# Fitting a nanobody to indolepyruvate oxidoreductase subunit beta

This site on indolepyruvate oxidoreductase subunit beta, from Eubacteriales, poses a problem of mixed chemistry. A helix and a neighbouring strand present nonpolar side chains, charges of both signs and backbone groups, and a binder has to make up for the water it displaces from them.

Target sequence: MKTKNIMIVGVGGQGTLLTSRILGGLAMDAGYDVKLSEVHGMAQRGGSVVTFVRYGDQVAEPIVEEGLADVIIAFERLEALRYAHFLKPDGVMILNDWRIDPMPVVIGAAQYPEHIIETLEQTHKVYTINATEEAKKLGNPRVFNMIVLGMASRHMDFSRDQWYQVIEKAVPPKTIEINKKAFETGAAQ

Starting nanobody (VHH, 126 residues): QVQLVESGGGLVQAGGSLRLSCAVSGRTTDTDPFGWFRQAPGKEREFVATIVEKIDFTLYADSVKGRFTISRDTAKNMVFLQMNSLKIEDTALYYCAVIVSDYIDLSKKPERYDYWGQGTQVTVSS

This is the structural model for those sequences.
Amino acid sequence: MKTKNIMIVGVGGQGTLLTSRILGGLAMDAGYDVKLSEVHGMAQRGGSVVTFVRYGDQVAEPIVEEGLADVIIAFERLEALRYAHFLKPDGVMILNDWRIDPMPVVIGAAQYPEHIIETLEQTHKVYTINATEEAKKLGNPRVFNMIVLGMASRHMDFSRDQWYQVIEKAVPPKTIEINKKAFETGAAQ
Amino acid sequence: QVQLVESGGGLVQAGGSLRLSCAVSGRTTDTDPFGWFRQAPGKEREFVATIVEKIDFTLYADSVKGRFTISRDTAKNMVFLQMNSLKIEDTALYYCAVIVSDYIDLSKKPERYDYWGQGTQVTVSS
Repeated sequence: MKTKNIMIVGVGGQGTLLTSRILGGLAMDAGYDVKLSEVHGMAQRGGSVVTFVRYGDQVAEPIVEEGLADVIIAFERLEALRYAHFLKPDGVMILNDWRIDPMPVVIGAAQYPEHIIETLEQTHKVYTINATEEAKKLGNPRVFNMIVLGMASRHMDFSRDQWYQVIEKAVPPKTIEINKKAFETGAAQ
Repeated sequence: QVQLVESGGGLVQAGGSLRLSCAVSGRTTDTDPFGWFRQAPGKEREFVATIVEKIDFTLYADSVKGRFTISRDTAKNMVFLQMNSLKIEDTALYYCAVIVSDYIDLSKKPERYDYWGQGTQVTVSS
């Protein structure tokens, strides 16, 4: 298997660590080597959080280069735009259509860009879902990252059983069923 | 440099329990993966478990899943392997190992791990 490059972007508090843990476990359970690297903005909470997940039969040292990512999983609209240049021409963007104002916007020093999704669609394949609202409809707002992972699963080379096995290990036992339901909600898109 | 020293091995009856300890000295971080490996006579060194504290990640070989628990006490600079429901097949020399890098490197391959302890013998009798 050739090395796959998954990029996870968002702001602090959006569960990027859980996503990294699930992807890491998924690839490890499949017998691959995995390399994870993390880059933070100003502060982990409220600032950019970027994780680069590489996996395959043999994974070279992590090199963060433009156009490397096969998939970008973005939990926030502006972060998707900020890191879109890392996506391969034939790669896909999986986007939680959700807005969190960065500090410059909060204090009035900058404006939140308009038409982000339209801009991304000019040059990339973008699949969007408001996973934050969908998770609320399921009765557990904390499963939004699992919904986004469900959508991403359609663009990755793992079976449904492989996903369920890692989810069962990664989430609290009494939340397994709601997390599976959240995953399926995303996978149906 | 990193040094790893295992302890807690010994002779135990099948169905029994042991707790292995790995004392860590030198510079490591909460992103460094620690692993337990084992080697039975005449067999290759095999993966048992790994832990990465920063991302709350653990993973176990299928042969030990549900019976063994890996843990880390960063304050004491210790890594542990709690082994329950021991079987004769668990008899082996057990090694603690670590990968030290600028990123989280997850692997079941012994050749990827940078530093190793000397091992502690676990012998399970019938």

Every structure and binding effect here comes from computation, not measurement. Numbering runs sequentially along each chain, not by an antibody scheme, and residues belong to the binder unless marked as the target's. Each step makes replacements in the reference, the best design so far, and is compared with it.

## The CDR3 and CDR2 contact patches

Step 1 is D105L+L106I, in CDR3. D105 forms a salt bridge with target K35, while L106 rests against target M28, V34 and L36. Does the pair leave the target bound more firmly in the model?

Prediction: No, less firmly, so the reference stays. L105 touches target K35 without a salt bridge. I106 keeps its backbone hydrogen bond to target V34 but packs only against target M28. Isoleucine's branch near the backbone may fit poorly, though either replacement could be responsible.

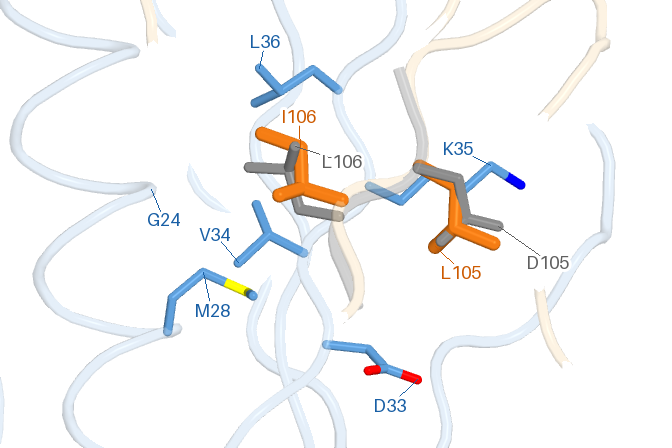
L106I and D105L near target M28, V34, K35 and L36, with old side chains gray, new ones orange and target residues blue. Each close-up shows one of several predicted models, with close polar atoms joined by dashes; the description keeps to bonds found in a majority of the models.

Step 2 is D56F+L59D, in CDR2. D56 grazes target R21, and L59 lies against target M28. Would this variant be expected to lose grip?

Prediction: Yes, its grip loosens. F56 covers target L17 and R21. D59 pairs with target K169 but approaches target D29, and S107 and K108 lose hydrogen bonds. Trading nonpolar contact for an acid beside another acid plausibly contributes.

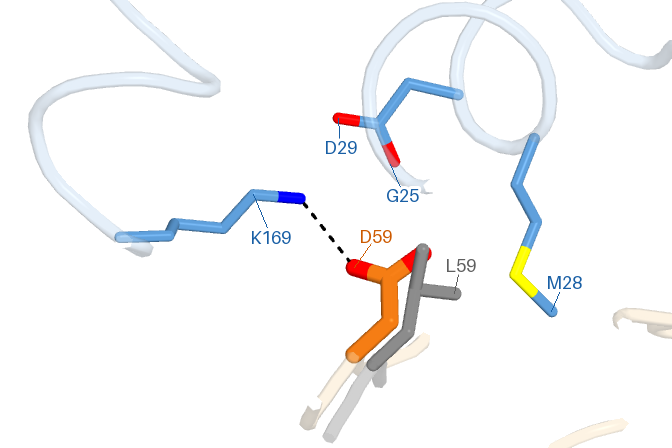
L59D near target M28, D29 and K169.

Step 3 is V52S, at a CDR2 position with no lasting target contact. Is binding predicted to be better or worse?

Prediction: Worse than the reference. S52 makes no lasting contact either. D56 gains a salt bridge to target R21, and L106 loses its packing against target V34. Valine may support the loop's shape from within.

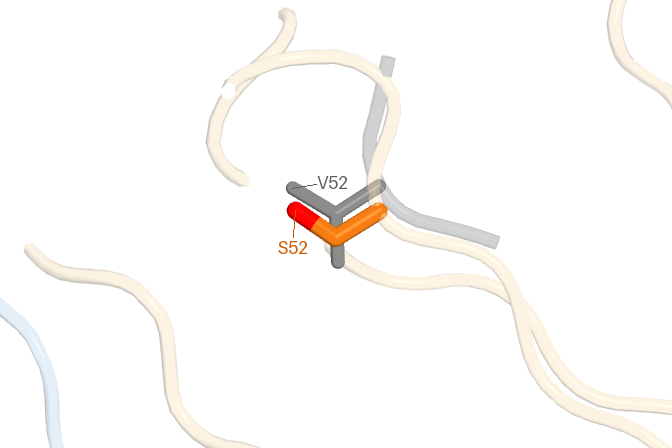
V52S, with no target residue close enough to draw.

Step 4 is S107W, in CDR3, where serine hydrogen-bonds to target D33. Is the variant modelled as a worse binder?

Prediction: Yes, far worse. It cannot be placed reliably on the target, so its contacts are unknown. Tryptophan may be too bulky for this polar spot.

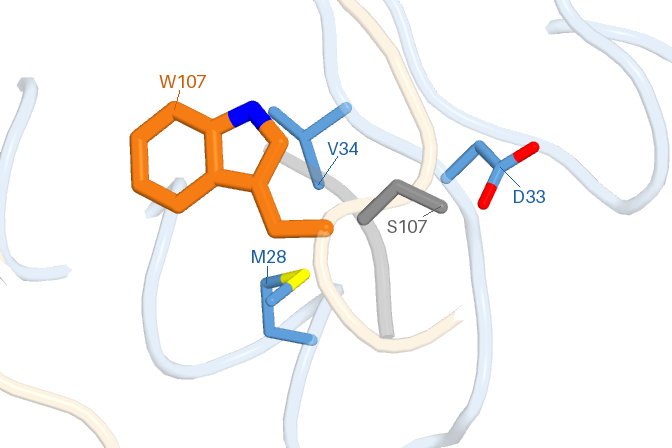
S107W laid onto the reference pose, near target M28, D33 and V34.

Step 5 is F57I+L106D. F57, in CDR2, lies over target R21, G24 and G25, and L106 meets target M28, V34 and L36. Is the target predicted to be held more firmly?

Prediction: No, much less firmly, and no dependable binding arrangement emerges. Burying a charge among nonpolar groups is a likely cost, although the effect of F57I cannot be separated.

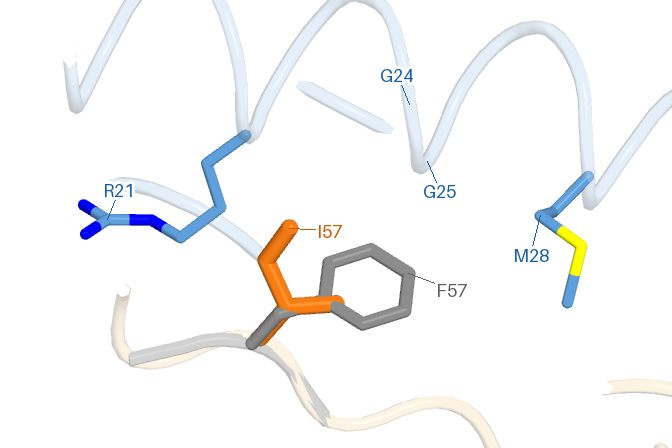
F57I laid onto the reference pose, near target R21, G24 and G25.

## The helix around target R21

Step 6 is F57L, still in the starting design, whose phenylalanine covers target R21, G24 and G25. Would the modelled grip loosen?

Prediction: No, it tightens, and F57L joins the reference. L57 packs against target R21, while I55 gains contact with target S20 and D56 gains a backbone hydrogen bond to target R21. A smaller nonpolar side chain may let the loop settle better against the helix.

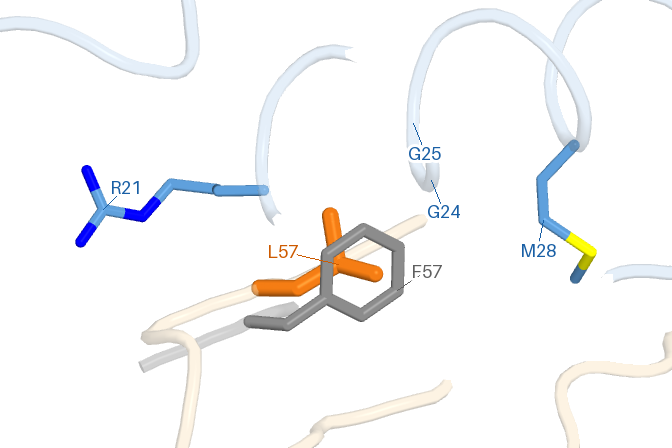
F57L near target R21, G24, G25 and M28.

Step 7 is D56E+S107H. D56 has that backbone bond to target R21, and S107 hydrogen-bonds to target D33. Should we expect better or worse binding?

Prediction: Neither; about the same, so the reference is unchanged. E56 adds packing and a salt bridge with target R21. H107 only brushes target M28 and D33, and K109 loses its salt bridge to the latter. Gains and losses may cancel.

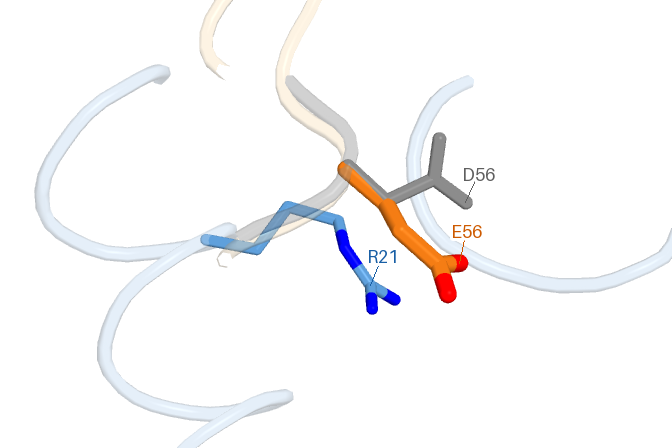
D56E beside target R21.

## Around target K35 and M28

Step 8 is T31N+D105Y. T31, in CDR1, has no persistent target contact, and D105 pairs with target K35. Is this variant predicted to bind worse?

Prediction: No, it binds better, and both replacements carry forward. Y105 lies against target D33 and K35, perhaps compensating for the lost salt bridge. N31 forms no persistent contact, I55 leaves target S20, and L106 leaves target L36. The contacts do not reveal which replacement helps.

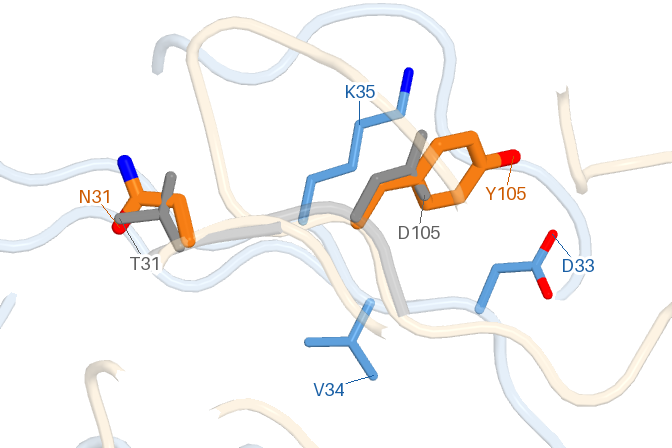
D105Y and T31N, with target D33, V34 and K35.

Step 9 is L59V+Y105D. L59 touches target G25 and M28, and Y105 touches target D33 and K35. Does the model hold the target more firmly with this pair?

Prediction: Yes, more firmly, and this becomes the reference. V59 keeps contact with target M28, and D105 restores the salt bridge. I55, L57 and L106 gain packing against target S20, G24 and L36 respectively, though L106 leaves target G24. The shorter valine may improve the fit, but it is not tested alone.

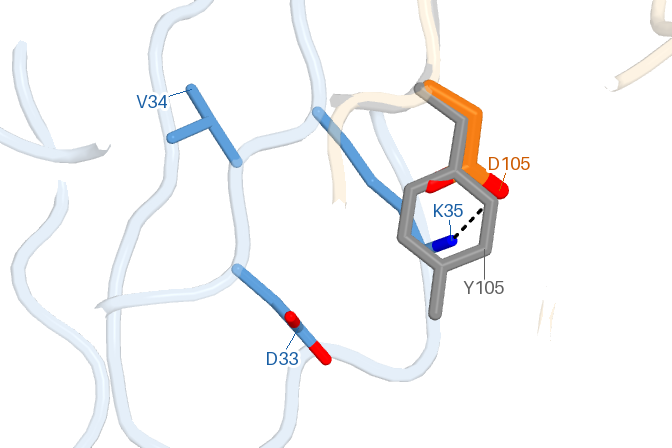
Y105D near target D33, V34 and K35.

## CDR2 near target S20 and E38

Step 10 is I55Y, in CDR2. I55 touches target S20 and has a backbone hydrogen bond to target R21. If made, would this variant be expected to lose grip?

Prediction: Yes, its grip loosens greatly. Y55 keeps the bond and spreads over target L17, S20, R21 and L36, while K54 and T58 gain polar contacts and L106 loses target L36. The ring may crowd the interface, a cost that added contacts would not reveal.

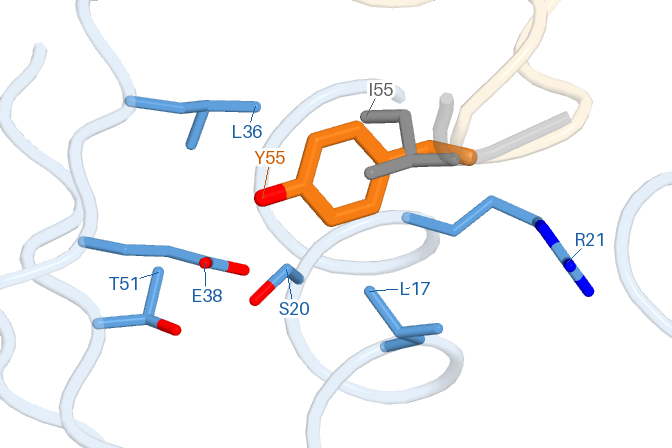
I55Y among target L17, S20, R21 and L36.

Step 11 is P33A+K54R. P33, in CDR1, lacks a stable target contact, and K54, in CDR2, skims target L17 and E38. Is computed binding better or worse?

Prediction: About the same, and neither replacement is kept. A33 also lacks stable contact, R54 forms a salt bridge with target E38, and L106 loses target L36. A charge pair may add little where water competes for both partners.

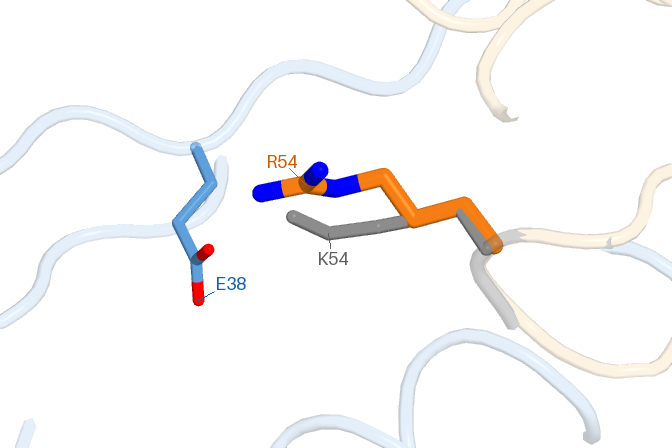
K54R beside target E38.

Step 12 is I55M+Y103V. I55 contacts target S20 and R21, and Y103, in CDR3, rests against target K35, S37 and P62. Is this a worse binder in the model?

Prediction: Yes, it is worse. M55 reaches the same target residues as Y55, and V103 no longer reaches target K35. D56 trades its backbone bond to target R21 for a salt bridge, while L57 and L106 lose some packing. Crowding at 55 is again plausible, as is a cost from losing the ring at 103.

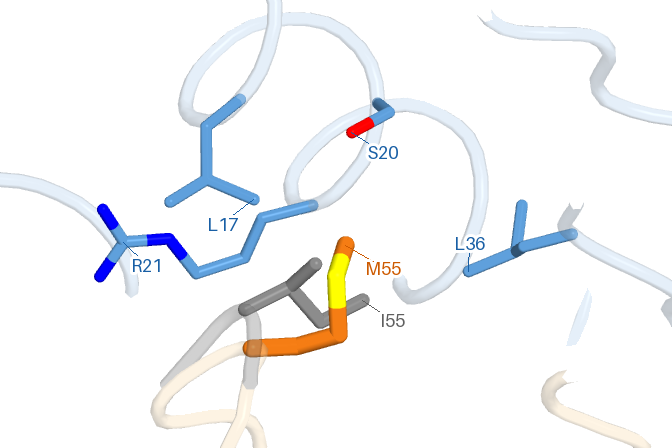
I55M among target L17, S20, R21 and L36.

## The strand edge and adjoining helix

Step 13 is I104A+L106A, in CDR3. I104 packs against target L36, and L106 against target M28, V34 and L36. Both hydrogen-bond to the target strand, backbone to backbone. Is a firmer hold predicted?

Prediction: No, a far weaker one. The backbone bonds survive, A104 still touches target L36, and CDR2 gains contacts, but A106 packs only against target M28. Alanines probably bury too little nonpolar surface to support the strand pairing.

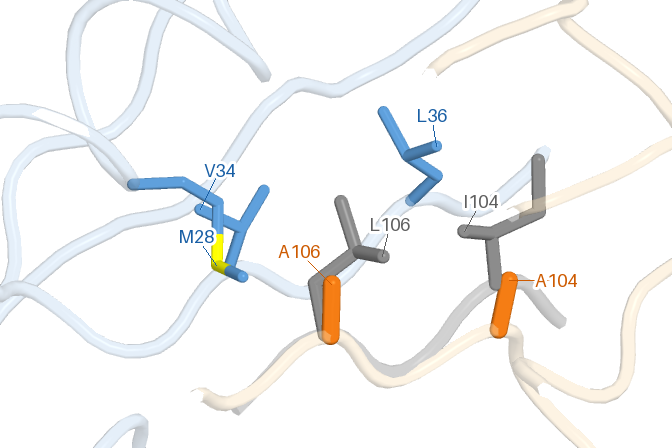
L106A and I104A near target M28, V34 and L36.

Step 14 is E53T+D105S. E53, in CDR2, has no regular target partner, and D105 pairs with target K35. Would the computed grip slacken?

Prediction: No, it stays about the same, and the reference stands. T53 has no regular partner either, and S105 just grazes target V34 and K35. The salt bridge seems dispensable here, perhaps because R112 also moves away from the like charge of target K35.

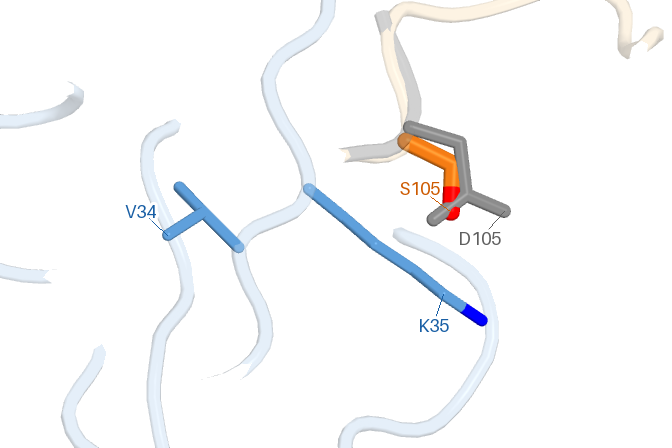
D105S near target V34 and K35.

Step 15 is V59L+D105R. V59 touches target M28, and D105 pairs with target K35. Does the variant bind better or worse in the model?

Prediction: Far worse than the reference. L59 meets target G25 and M28, and the packing gained in step 9 disappears. R105 puts a positive charge beside target K35, although Y103 gains a hydrogen bond there. Repulsion and poorer fit may both contribute.

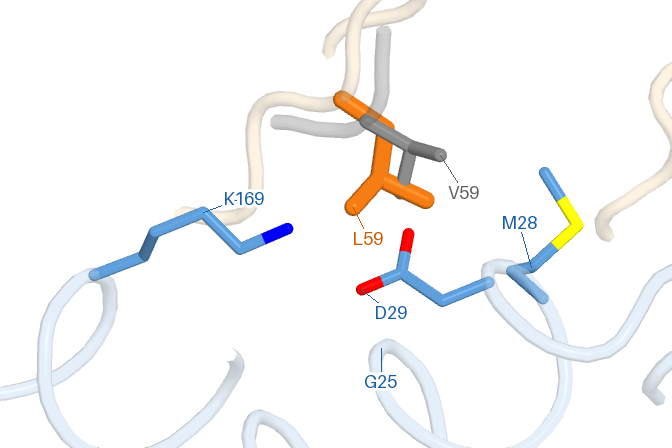
V59L near target G25, M28, D29 and K169.

Step 16 is L57K+S107W. L57 lies against target R21 and G24, and S107 hydrogen-bonds to target D33. Is predicted binding worse?

Prediction: Yes, far worse, with no trustworthy placement on the target. S107W alone has that effect in step 4, so lysine's share is unknown, though it might repel target R21.

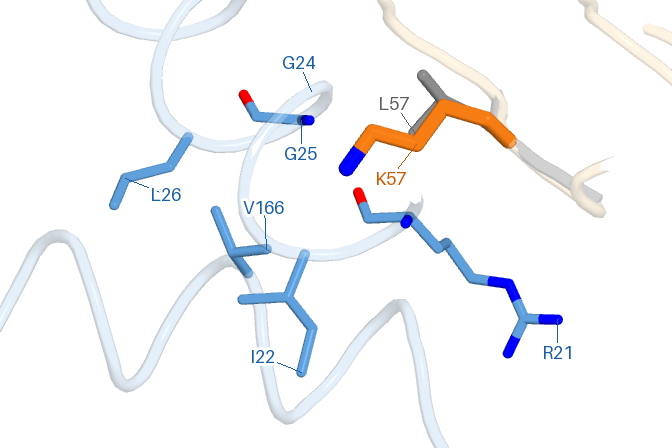
L57K laid onto the reference pose, near target R21, G24 and G25.

## The whole interface

The best design is the reference from step 9. It carries T31N+F57L+L59V and is predicted to bind far better than the start, with a confidently modelled interface.

Final sequence: QVQLVESGGGLVQAGGSLRLSCAVSGRTTDNDPFGWFRQAPGKEREFVATIVEKIDLTVYADSVKGRFTISRDTAKNMVFLQMNSLKIEDTALYYCAVIVSDYIDLSKKPERYDYWGQGTQVTVSS

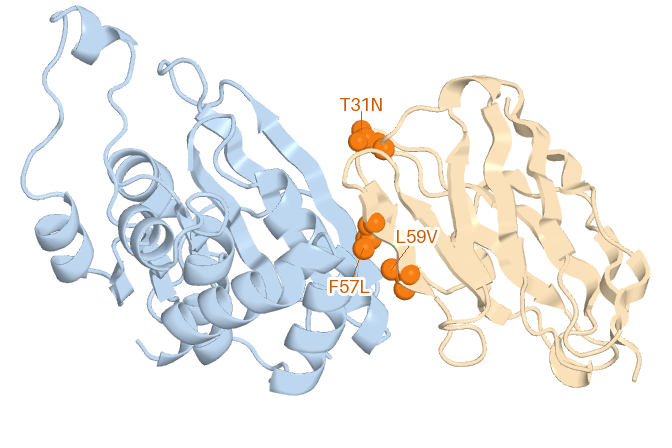
The final complex, with the target pale blue, the binder pale orange and side chains that differ from the start as orange spheres.

Along the target strand, the predictions favor a CDR3 that pairs its backbone with target V34 and L36 and supports that pairing with substantial nonpolar side chains, I104 and L106. Y103 adds packing, K108 meets target M28, and the small, polar S107 joins K109 at target D33. Position 105 appears more tolerant, accepting aspartate, tyrosine or serine in the combinations tried.

Along the helix, they favor modest aliphatic side chains: isoleucine at 55, leucine at 57 and valine at 59. Only F57L shows its predicted benefit in isolation. V52 is worth keeping despite its lack of lasting target contact.

The predictions argue against large rings at 55 and 107. Less certainly, because the evidence comes from paired replacements, they also disfavor acids at 59 or 106, alanines at 104 and 106, and a positive charge at 105 facing target K35.